The target is a DUF3127 domain-containing protein from unclassified Bacteroidales.

Target sequence: MEIIGKIVVVLPVQTGANKSGKAWSKQVYVLEETDARYPQKVVFELFGEQRIKDADLHIDEVVKLYFSIDGSEYNGKWYSKNNGFRVEKQ

Starting nanobody, numbered sequentially along the chain: QVQLVESGGGLVQAGASLRLSCAASGSISIGGLAYMGWYRQAPGKQRELVAAIDLRRGELNYADSVKGRFTISRDRAKNMVYLQMNSLKPEDTAVYYCNFFALDPRRIDLSWGQGTQVTVSS

Predicted structure:
Amino acid sequence: MEIIGKIVVVLPVQTGANKSGKAWSKQVYVLEETDARYPQKVVFELFGEQRIKDADLHIDEVVKLYFSIDGSEYNGKWYSKNNGFRVEKQ
Amino acid sequence: QVQLVESGGGLVQAGASLRLSCAASGSISIGGLAYMGWYRQAPGKQRELVAAIDLRRGELNYADSVKGRFTISRDRAKNMVYLQMNSLKPEDTAVYYCNFFALDPRRIDLSWGQGTQVTVSS
Repeated sequence: MEIIGKIVVVLPVQTGANKSGKAWSKQVYVLEETDARYPQKVVFELFGEQRIKDADLHIDEVVKLYFSIDGSEYNGKWYSKNNGFRVEKQ
Repeated sequence: QVQLVESGGGLVQAGASLRLSCAASGSISIGGLAYMGWYRQAPGKQRELVAAIDLRRGELNYADSVKGRFTISRDRAKNMVYLQMNSLKPEDTAVYYCNFFALDPRRIDLSWGQGTQVTVSS
């Protein structure tokens, strides 16, 4: 799925380790649609230190985001997550 | 809707300290991901994260450039967030903005303060 918008939030990088001790990183962002009649905000994440570094996203940048939607369950509730896998600065 | 008011900026010499304050008021709802923190923007540069508090988990985050020099803290009772800035450098010169972000499953709540100027002379 694809969307064009402006980065309006860059949250702190989160880090941790999986069960085998391998380090992981993720970062959550908010994109606001540009040039839409009814602009929407999209909360998305980038996973992996290299992906975060390569994207190098800053507040006020206009980007084309490529993402997939994934569901997850926690405490009997289901949540949607937008996983960014490619970002192109415009 | 949360309103944010920063204070505590000023002109100081390199090596000095300042304490920034951010007062939050209005309707605060934390049902999901939520952060309060400080961003800064130097002339001709992009707004960057300085420090933030995860309001649910209490985790603190700092930019690498300020680790060991800056401390973020929160007074829940007063709805205040503070940034203690020690060992200030000319590179810390910027407008500092307080930020609130919360993701309620039904909406995003995002607020910025007006900014407070910090100037560090050599």

All structures and effects here are computed, not measured by experiment.

What is the expected binding outcome of G32→Y with L103→Y, where the binder's G32 in CDR1 has no steady contact and L103 in CDR3 touches target V43?

Prediction: Probably improved binding, and this mutant becomes the template. Y32 meets target Y74 and Y79, Y103 keeps V43, and binder R56 reaches Y74. The new aromatic contacts may help, though neither substitution is tested alone.

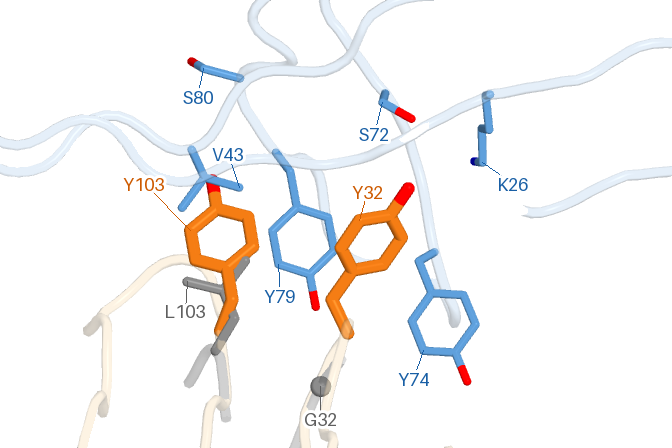
G32→Y and L103→Y near target V43, Y74 and Y79, with old side chains gray, new ones orange and target residues blue. Each close-up shows one of several predicted models, with close polar atoms joined by dashes; the text counts only contacts that most of the models share.

Does Y32→G with Y35→L reduce predicted binding, given that these CDR1 tyrosines touch target Y74/Y79 and L11/P12, respectively?

Prediction: Yes, sharply. G32 loses both tyrosines, L35 keeps only P12, and binder R56 leaves Y74. Removing two rings probably uncovers too much hydrophobic surface.

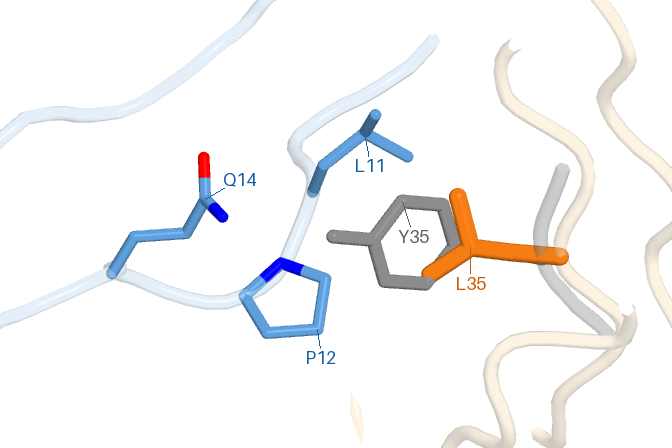
Y35→L beside target L11, P12 and Q14.

With F101→W in CDR3, where phenylalanine touches target L11, V30 and V43, would the binder be expected to hold more firmly?

Prediction: No, far less firmly. W101 keeps those contacts and adds V9, while binder Y35 hydrogen-bonds to target Q14. The contacts do not explain the loss; the larger ring may fit poorly.

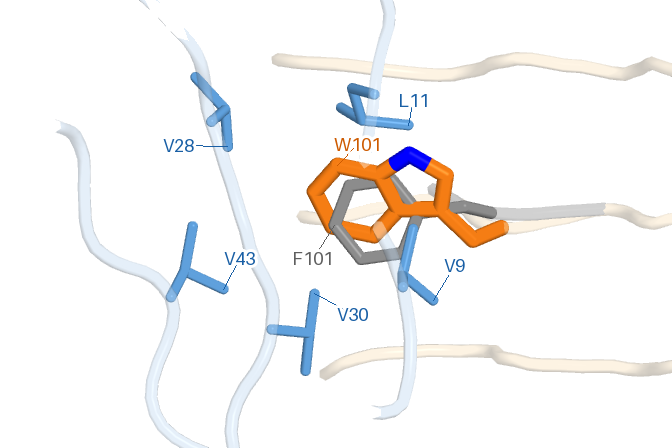
F101→W among target V9, L11, V30 and V43.

For P105→G, replacing a CDR3 proline that rests against target Y79, which way does predicted binding move?

Prediction: Upward, making this the template. G105 only grazes Y79, and binder F101 loses V43. Since contacts shrink, the benefit may come from a more flexible loop.

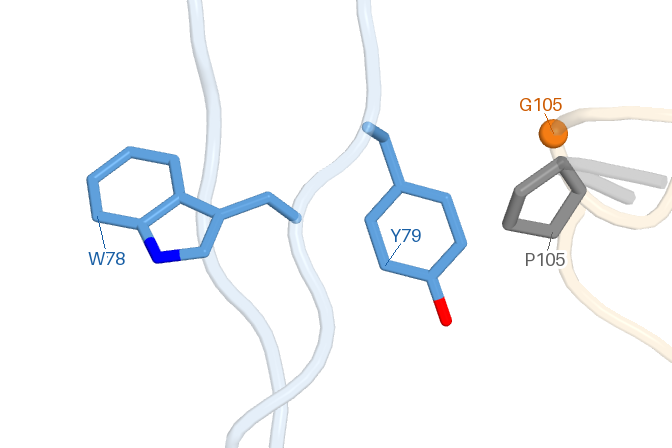
P105→G beside target W78 and Y79.

How does D104→E with I108→L look for binding, given that in CDR3, D104 has no steady partner and I108 touches target K41 and V43?

Prediction: Poor; modelled binding deteriorates. E104 forms a salt bridge with target K77, and L108 keeps both contacts. An exposed salt bridge may be worth little, and leucine's shape may fit less well.

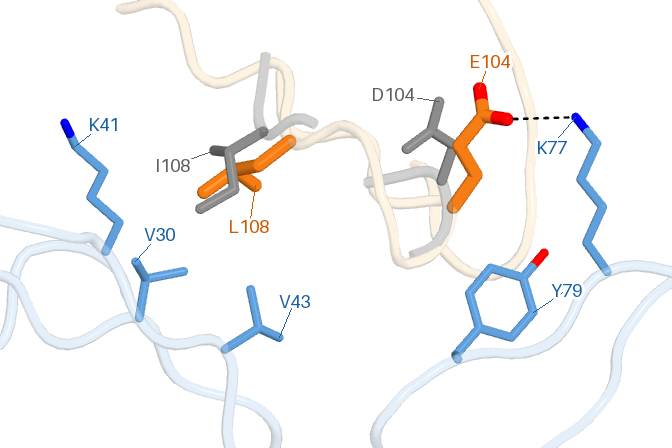
D104→E and I108→L near target K41, V43 and K77.

Does N61→L with D104→E retain less predicted affinity than the template, whose N61 in CDR2 touches target P12 and whose D104 is unengaged?

Prediction: Yes, it retains less. L61 keeps P12, E104 again pairs with target K77, and hydrogen bonds appear with target Y79 and S80. These gains leave the decline unexplained, though E104, shared with the previous mutant, is a suspect.

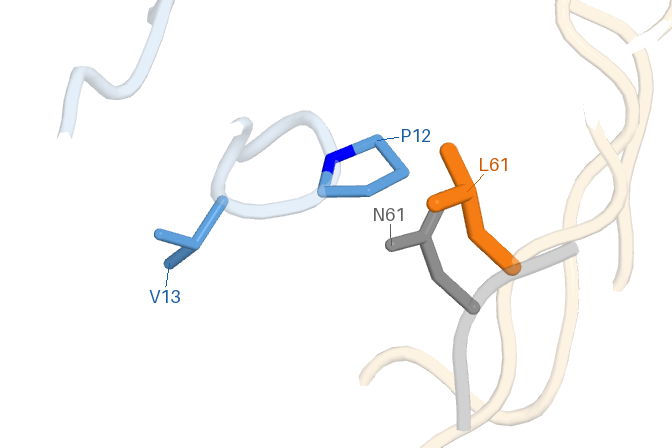
N61→L beside target P12 and V13.

What is the expected outcome of Y35→E with F101→N, where Y35 touches target L11 and P12 and hydrogen-bonds to Q14, and F101 touches V9, L11 and V30?

Prediction: Probably much diminished binding, with no reliable placement of the binder. A charge and a polar amide likely make poor covers for this hydrophobic patch.

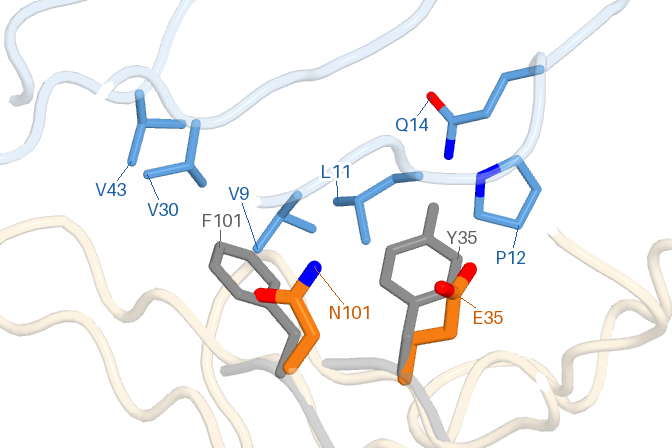
Y35→E and F101→N overlaid on the template's pose, near target V9, L11, P12 and V30.

Does Y35→I, replacing the tyrosine that contacts target L11, P12 and Q14, reduce predicted binding?

Prediction: Yes, it reduces it. I35 still meets L11 and P12 but cannot hydrogen-bond to Q14. Hydrophobicity alone seems insufficient.

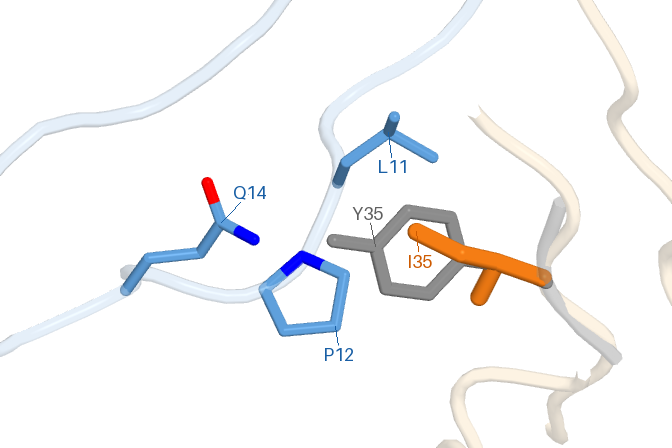
Y35→I beside target L11, P12 and Q14.

With Y35→R at that same site by target L11, P12 and Q14, would the modelled grip be firmer?

Prediction: No, much weaker. R35 touches L11 and P12 without the Q14 bond, and probably pays for bringing a charge against nonpolar side chains.

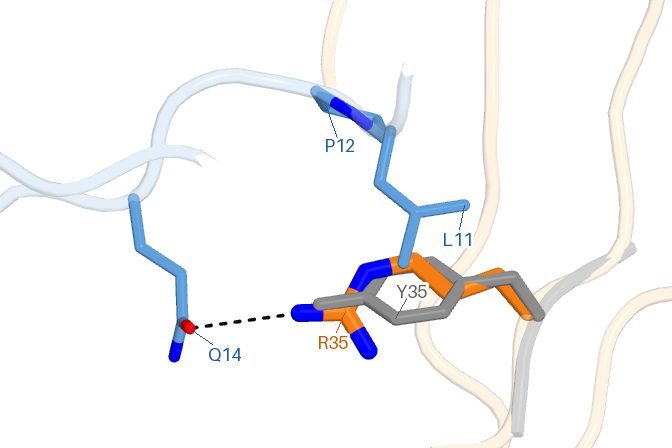
Y35→R beside target L11, P12 and Q14.

For Y35→K, again replacing the ring over target L11 and P12, which way does predicted binding move?

Prediction: Steeply downward. K35 likewise keeps L11 and P12 and loses Q14. A flexible, charged chain seems a poor substitute for a flat, neutral ring.

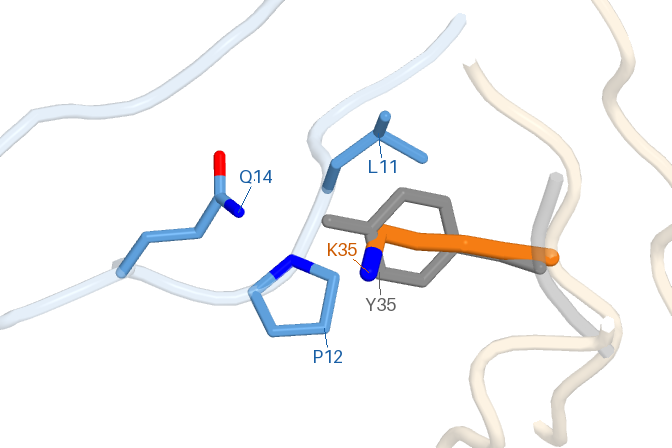
Y35→K beside target L11, P12 and Q14.

How does G105→P with I108→L look, where G105 skims target Y79 and I108 touches K41 and V43?

Prediction: Very poor; computed binding falls a long way. P105 regains Y79 and L108 keeps its partners, so lost contact is not the explanation. Proline may stiffen the loop again, with leucine possibly adding to the cost.

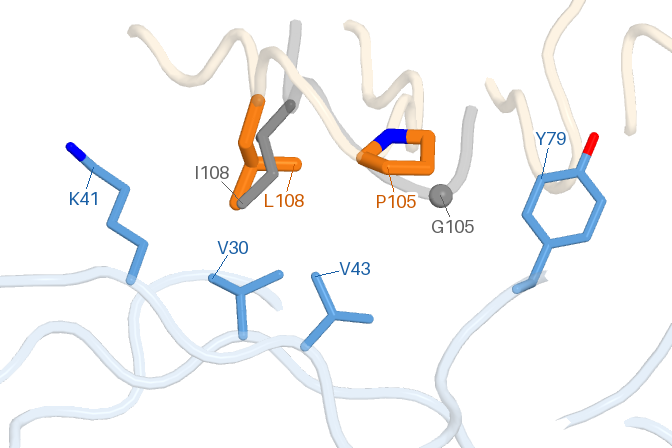
G105→P and I108→L near target K41, V43 and Y79.

Does N61→T with I108→D retain less predicted affinity, given that N61 touches target P12 and I108 touches K41 and V43?

Prediction: Yes, far less. T61 keeps P12, while D108 loses V43 and touches K41 without a salt bridge. This site probably wants the lysine's hydrocarbon stem covered rather than its charge paired, though T61 may share the blame.

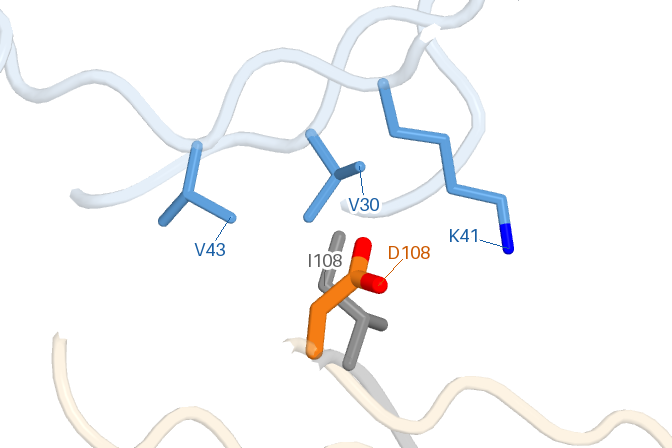
I108→D beside target V30, K41 and V43.

What is the expected outcome of M36→F with F101→V, where M36 in CDR1 has no steady target contact and F101 touches V9, L11 and V30?

Prediction: Probably improved binding, and this mutant becomes the template. F36 makes no steady contact either, and V101 keeps only L11, but binder L110 gains target V8 and K41, and binder Q46 hydrogen-bonds to H58. The smaller valine may let CDR3 settle, or F36 may act from within the nanobody.

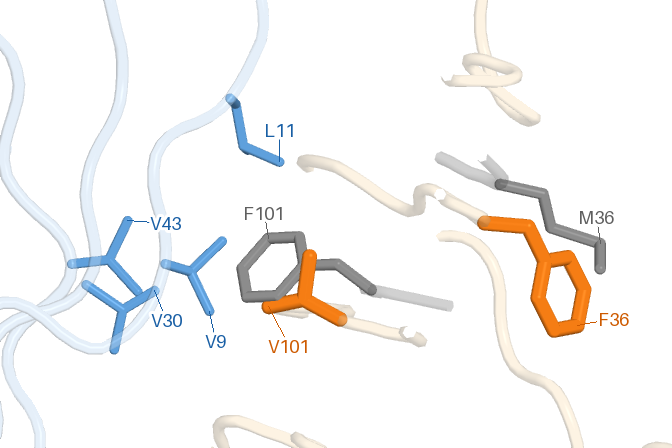
M36→F and F101→V, with target V9, L11, V30 and V43.

Does V101→R with I108→M reduce predicted binding, given that V101 touches target L11 and I108 now spans K41, V42 and V43?

Prediction: Yes, greatly, and no convincing complex emerges. A long, charged arginine in the hydrophobic patch is a likely cause, though methionine's part is unknown.

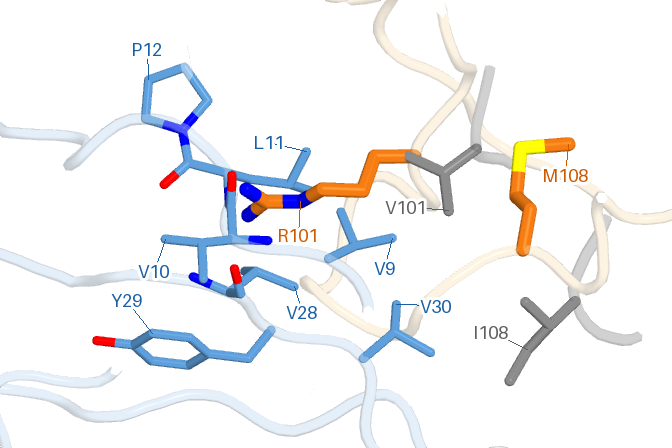
V101→R and I108→M overlaid on the template's pose, near target V9, L11, V28 and V30.

With R56→V in CDR2, where arginine lies against target Y74, would the binder be expected to hold more firmly?

Prediction: No, about as firmly as before, so the template stays. V56 keeps Y74, and binder L33 gains target V28. The contact apparently needs no charge.

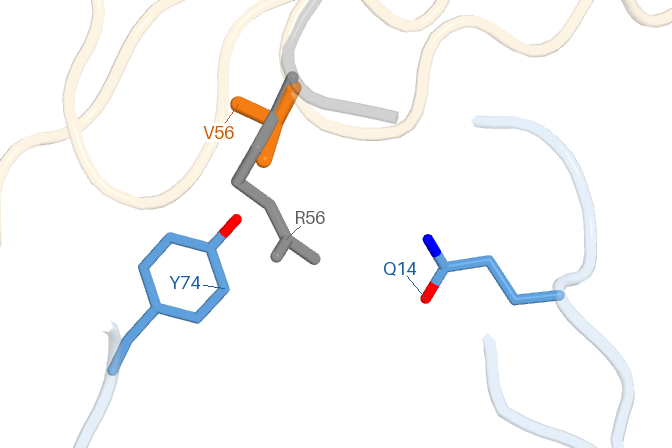
R56→V near target Q14 and Y74.

For I108→E, replacing the isoleucine against target K41, V42 and V43, which way does predicted binding move?

Prediction: Far downward, with no dependable binding arrangement. Despite the nearby lysine, a carboxylate seems unable to replace hydrophobic contact along this strand.

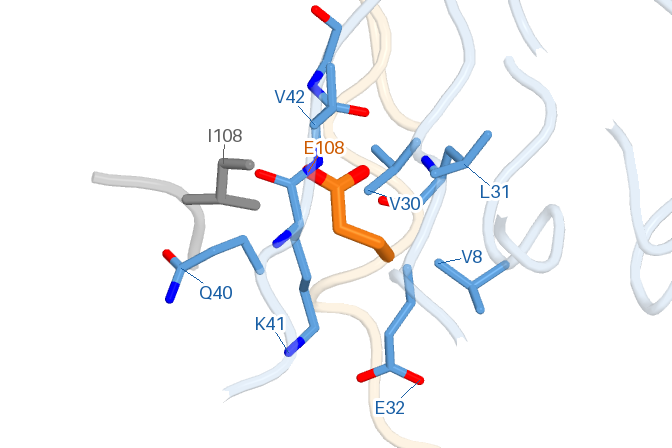
I108→E overlaid on the template's pose, near target E32, K41, V42 and V43.

How does I108→E with L110→Y look, where I108 spans target K41 to V43 and L110 in CDR3 touches V8, V9 and K41?

Prediction: Very poor for modelled binding, and the binder's position is again uncertain. E108 does this by itself, so little is learned about Y110.

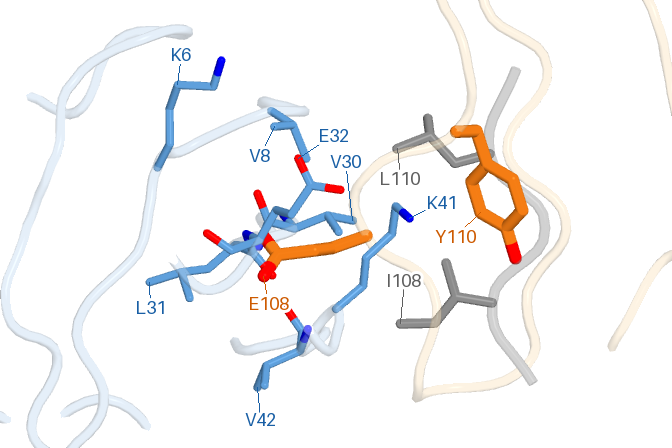
I108→E and L110→Y overlaid on the template's pose, near target V8, E32, K41 and V42.

Does L33→M with I108→V retain less predicted affinity, where L33 in CDR1 only brushes target L11, V28 and V43, and I108 spans K41 to V43?

Prediction: No, it retains about the same, and the template stays. M33 engages all three residues more fully, V108 keeps only K41, and binder V101 gains V9. Gains and losses may cancel.

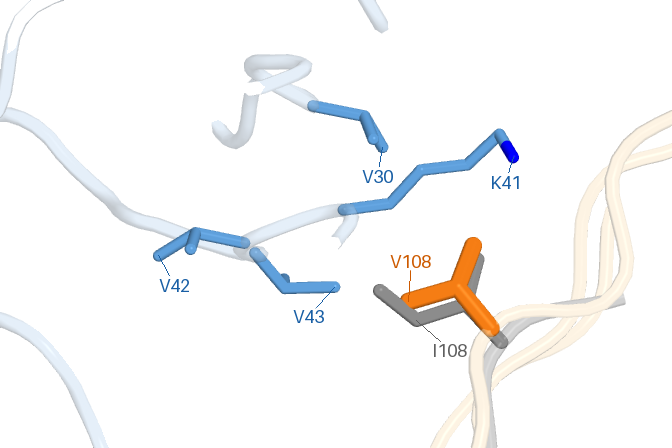
I108→V beside target V30, K41, V42 and V43.

The best design overall carries G32→Y, M36→F, F101→V, L103→Y and P105→G. It is predicted to bind far better than the starting nanobody, with a confidently modelled interface.

Final sequence: QVQLVESGGGLVQAGASLRLSCAASGSISIGYLAYFGWYRQAPGKQRELVAAIDLRRGELNYADSVKGRFTISRDRAKNMVYLQMNSLKPEDTAVYYCNFVAYDGRRIDLSWGQGTQVTVSS

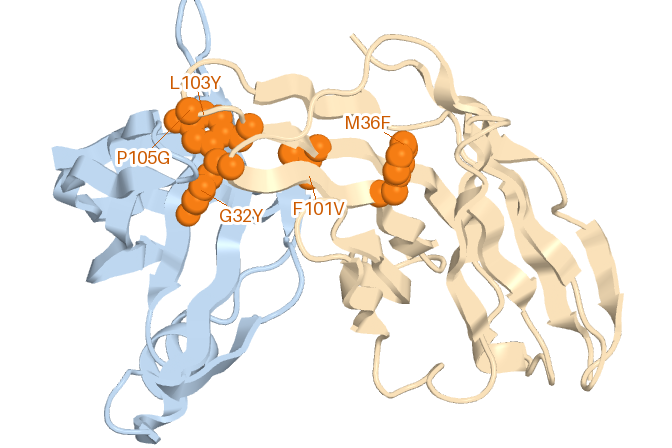
The final complex, with the target pale blue, the binder pale orange and side chains that differ from the start as orange spheres.

What does this target want from a binder?

The predictions favor neutral, mostly hydrophobic cover for its strands and the adjoining loop. Tyrosine at binder position 35, over target L11 and P12, beats every replacement tried. Position 101 suits a hydrophobic residue against L11, with valine doing well alongside F36. I108 and L110 cover target V8, V9 and K41 to V43. Y32 by target Y79 and Y103 by V43 are favored as a pair, and glycine beats proline at 105, while 56 accepts arginine or valine.

The framework supplies further contacts, untested by substitution: Y39, R47 and W112 meet target I59, L49 meets P12, Y39 hydrogen-bonds to the V10 backbone, and Q46 to H58 and E61.

The predictions argue against charge at 35, acidic residues at 108 and tryptophan at 101. Less certainly, since they appear only in pairs, they also disfavor polar or charged residues at 101, leucine at 108 and glutamate at 104. Added contacts, even a salt bridge, do not guarantee better predicted binding.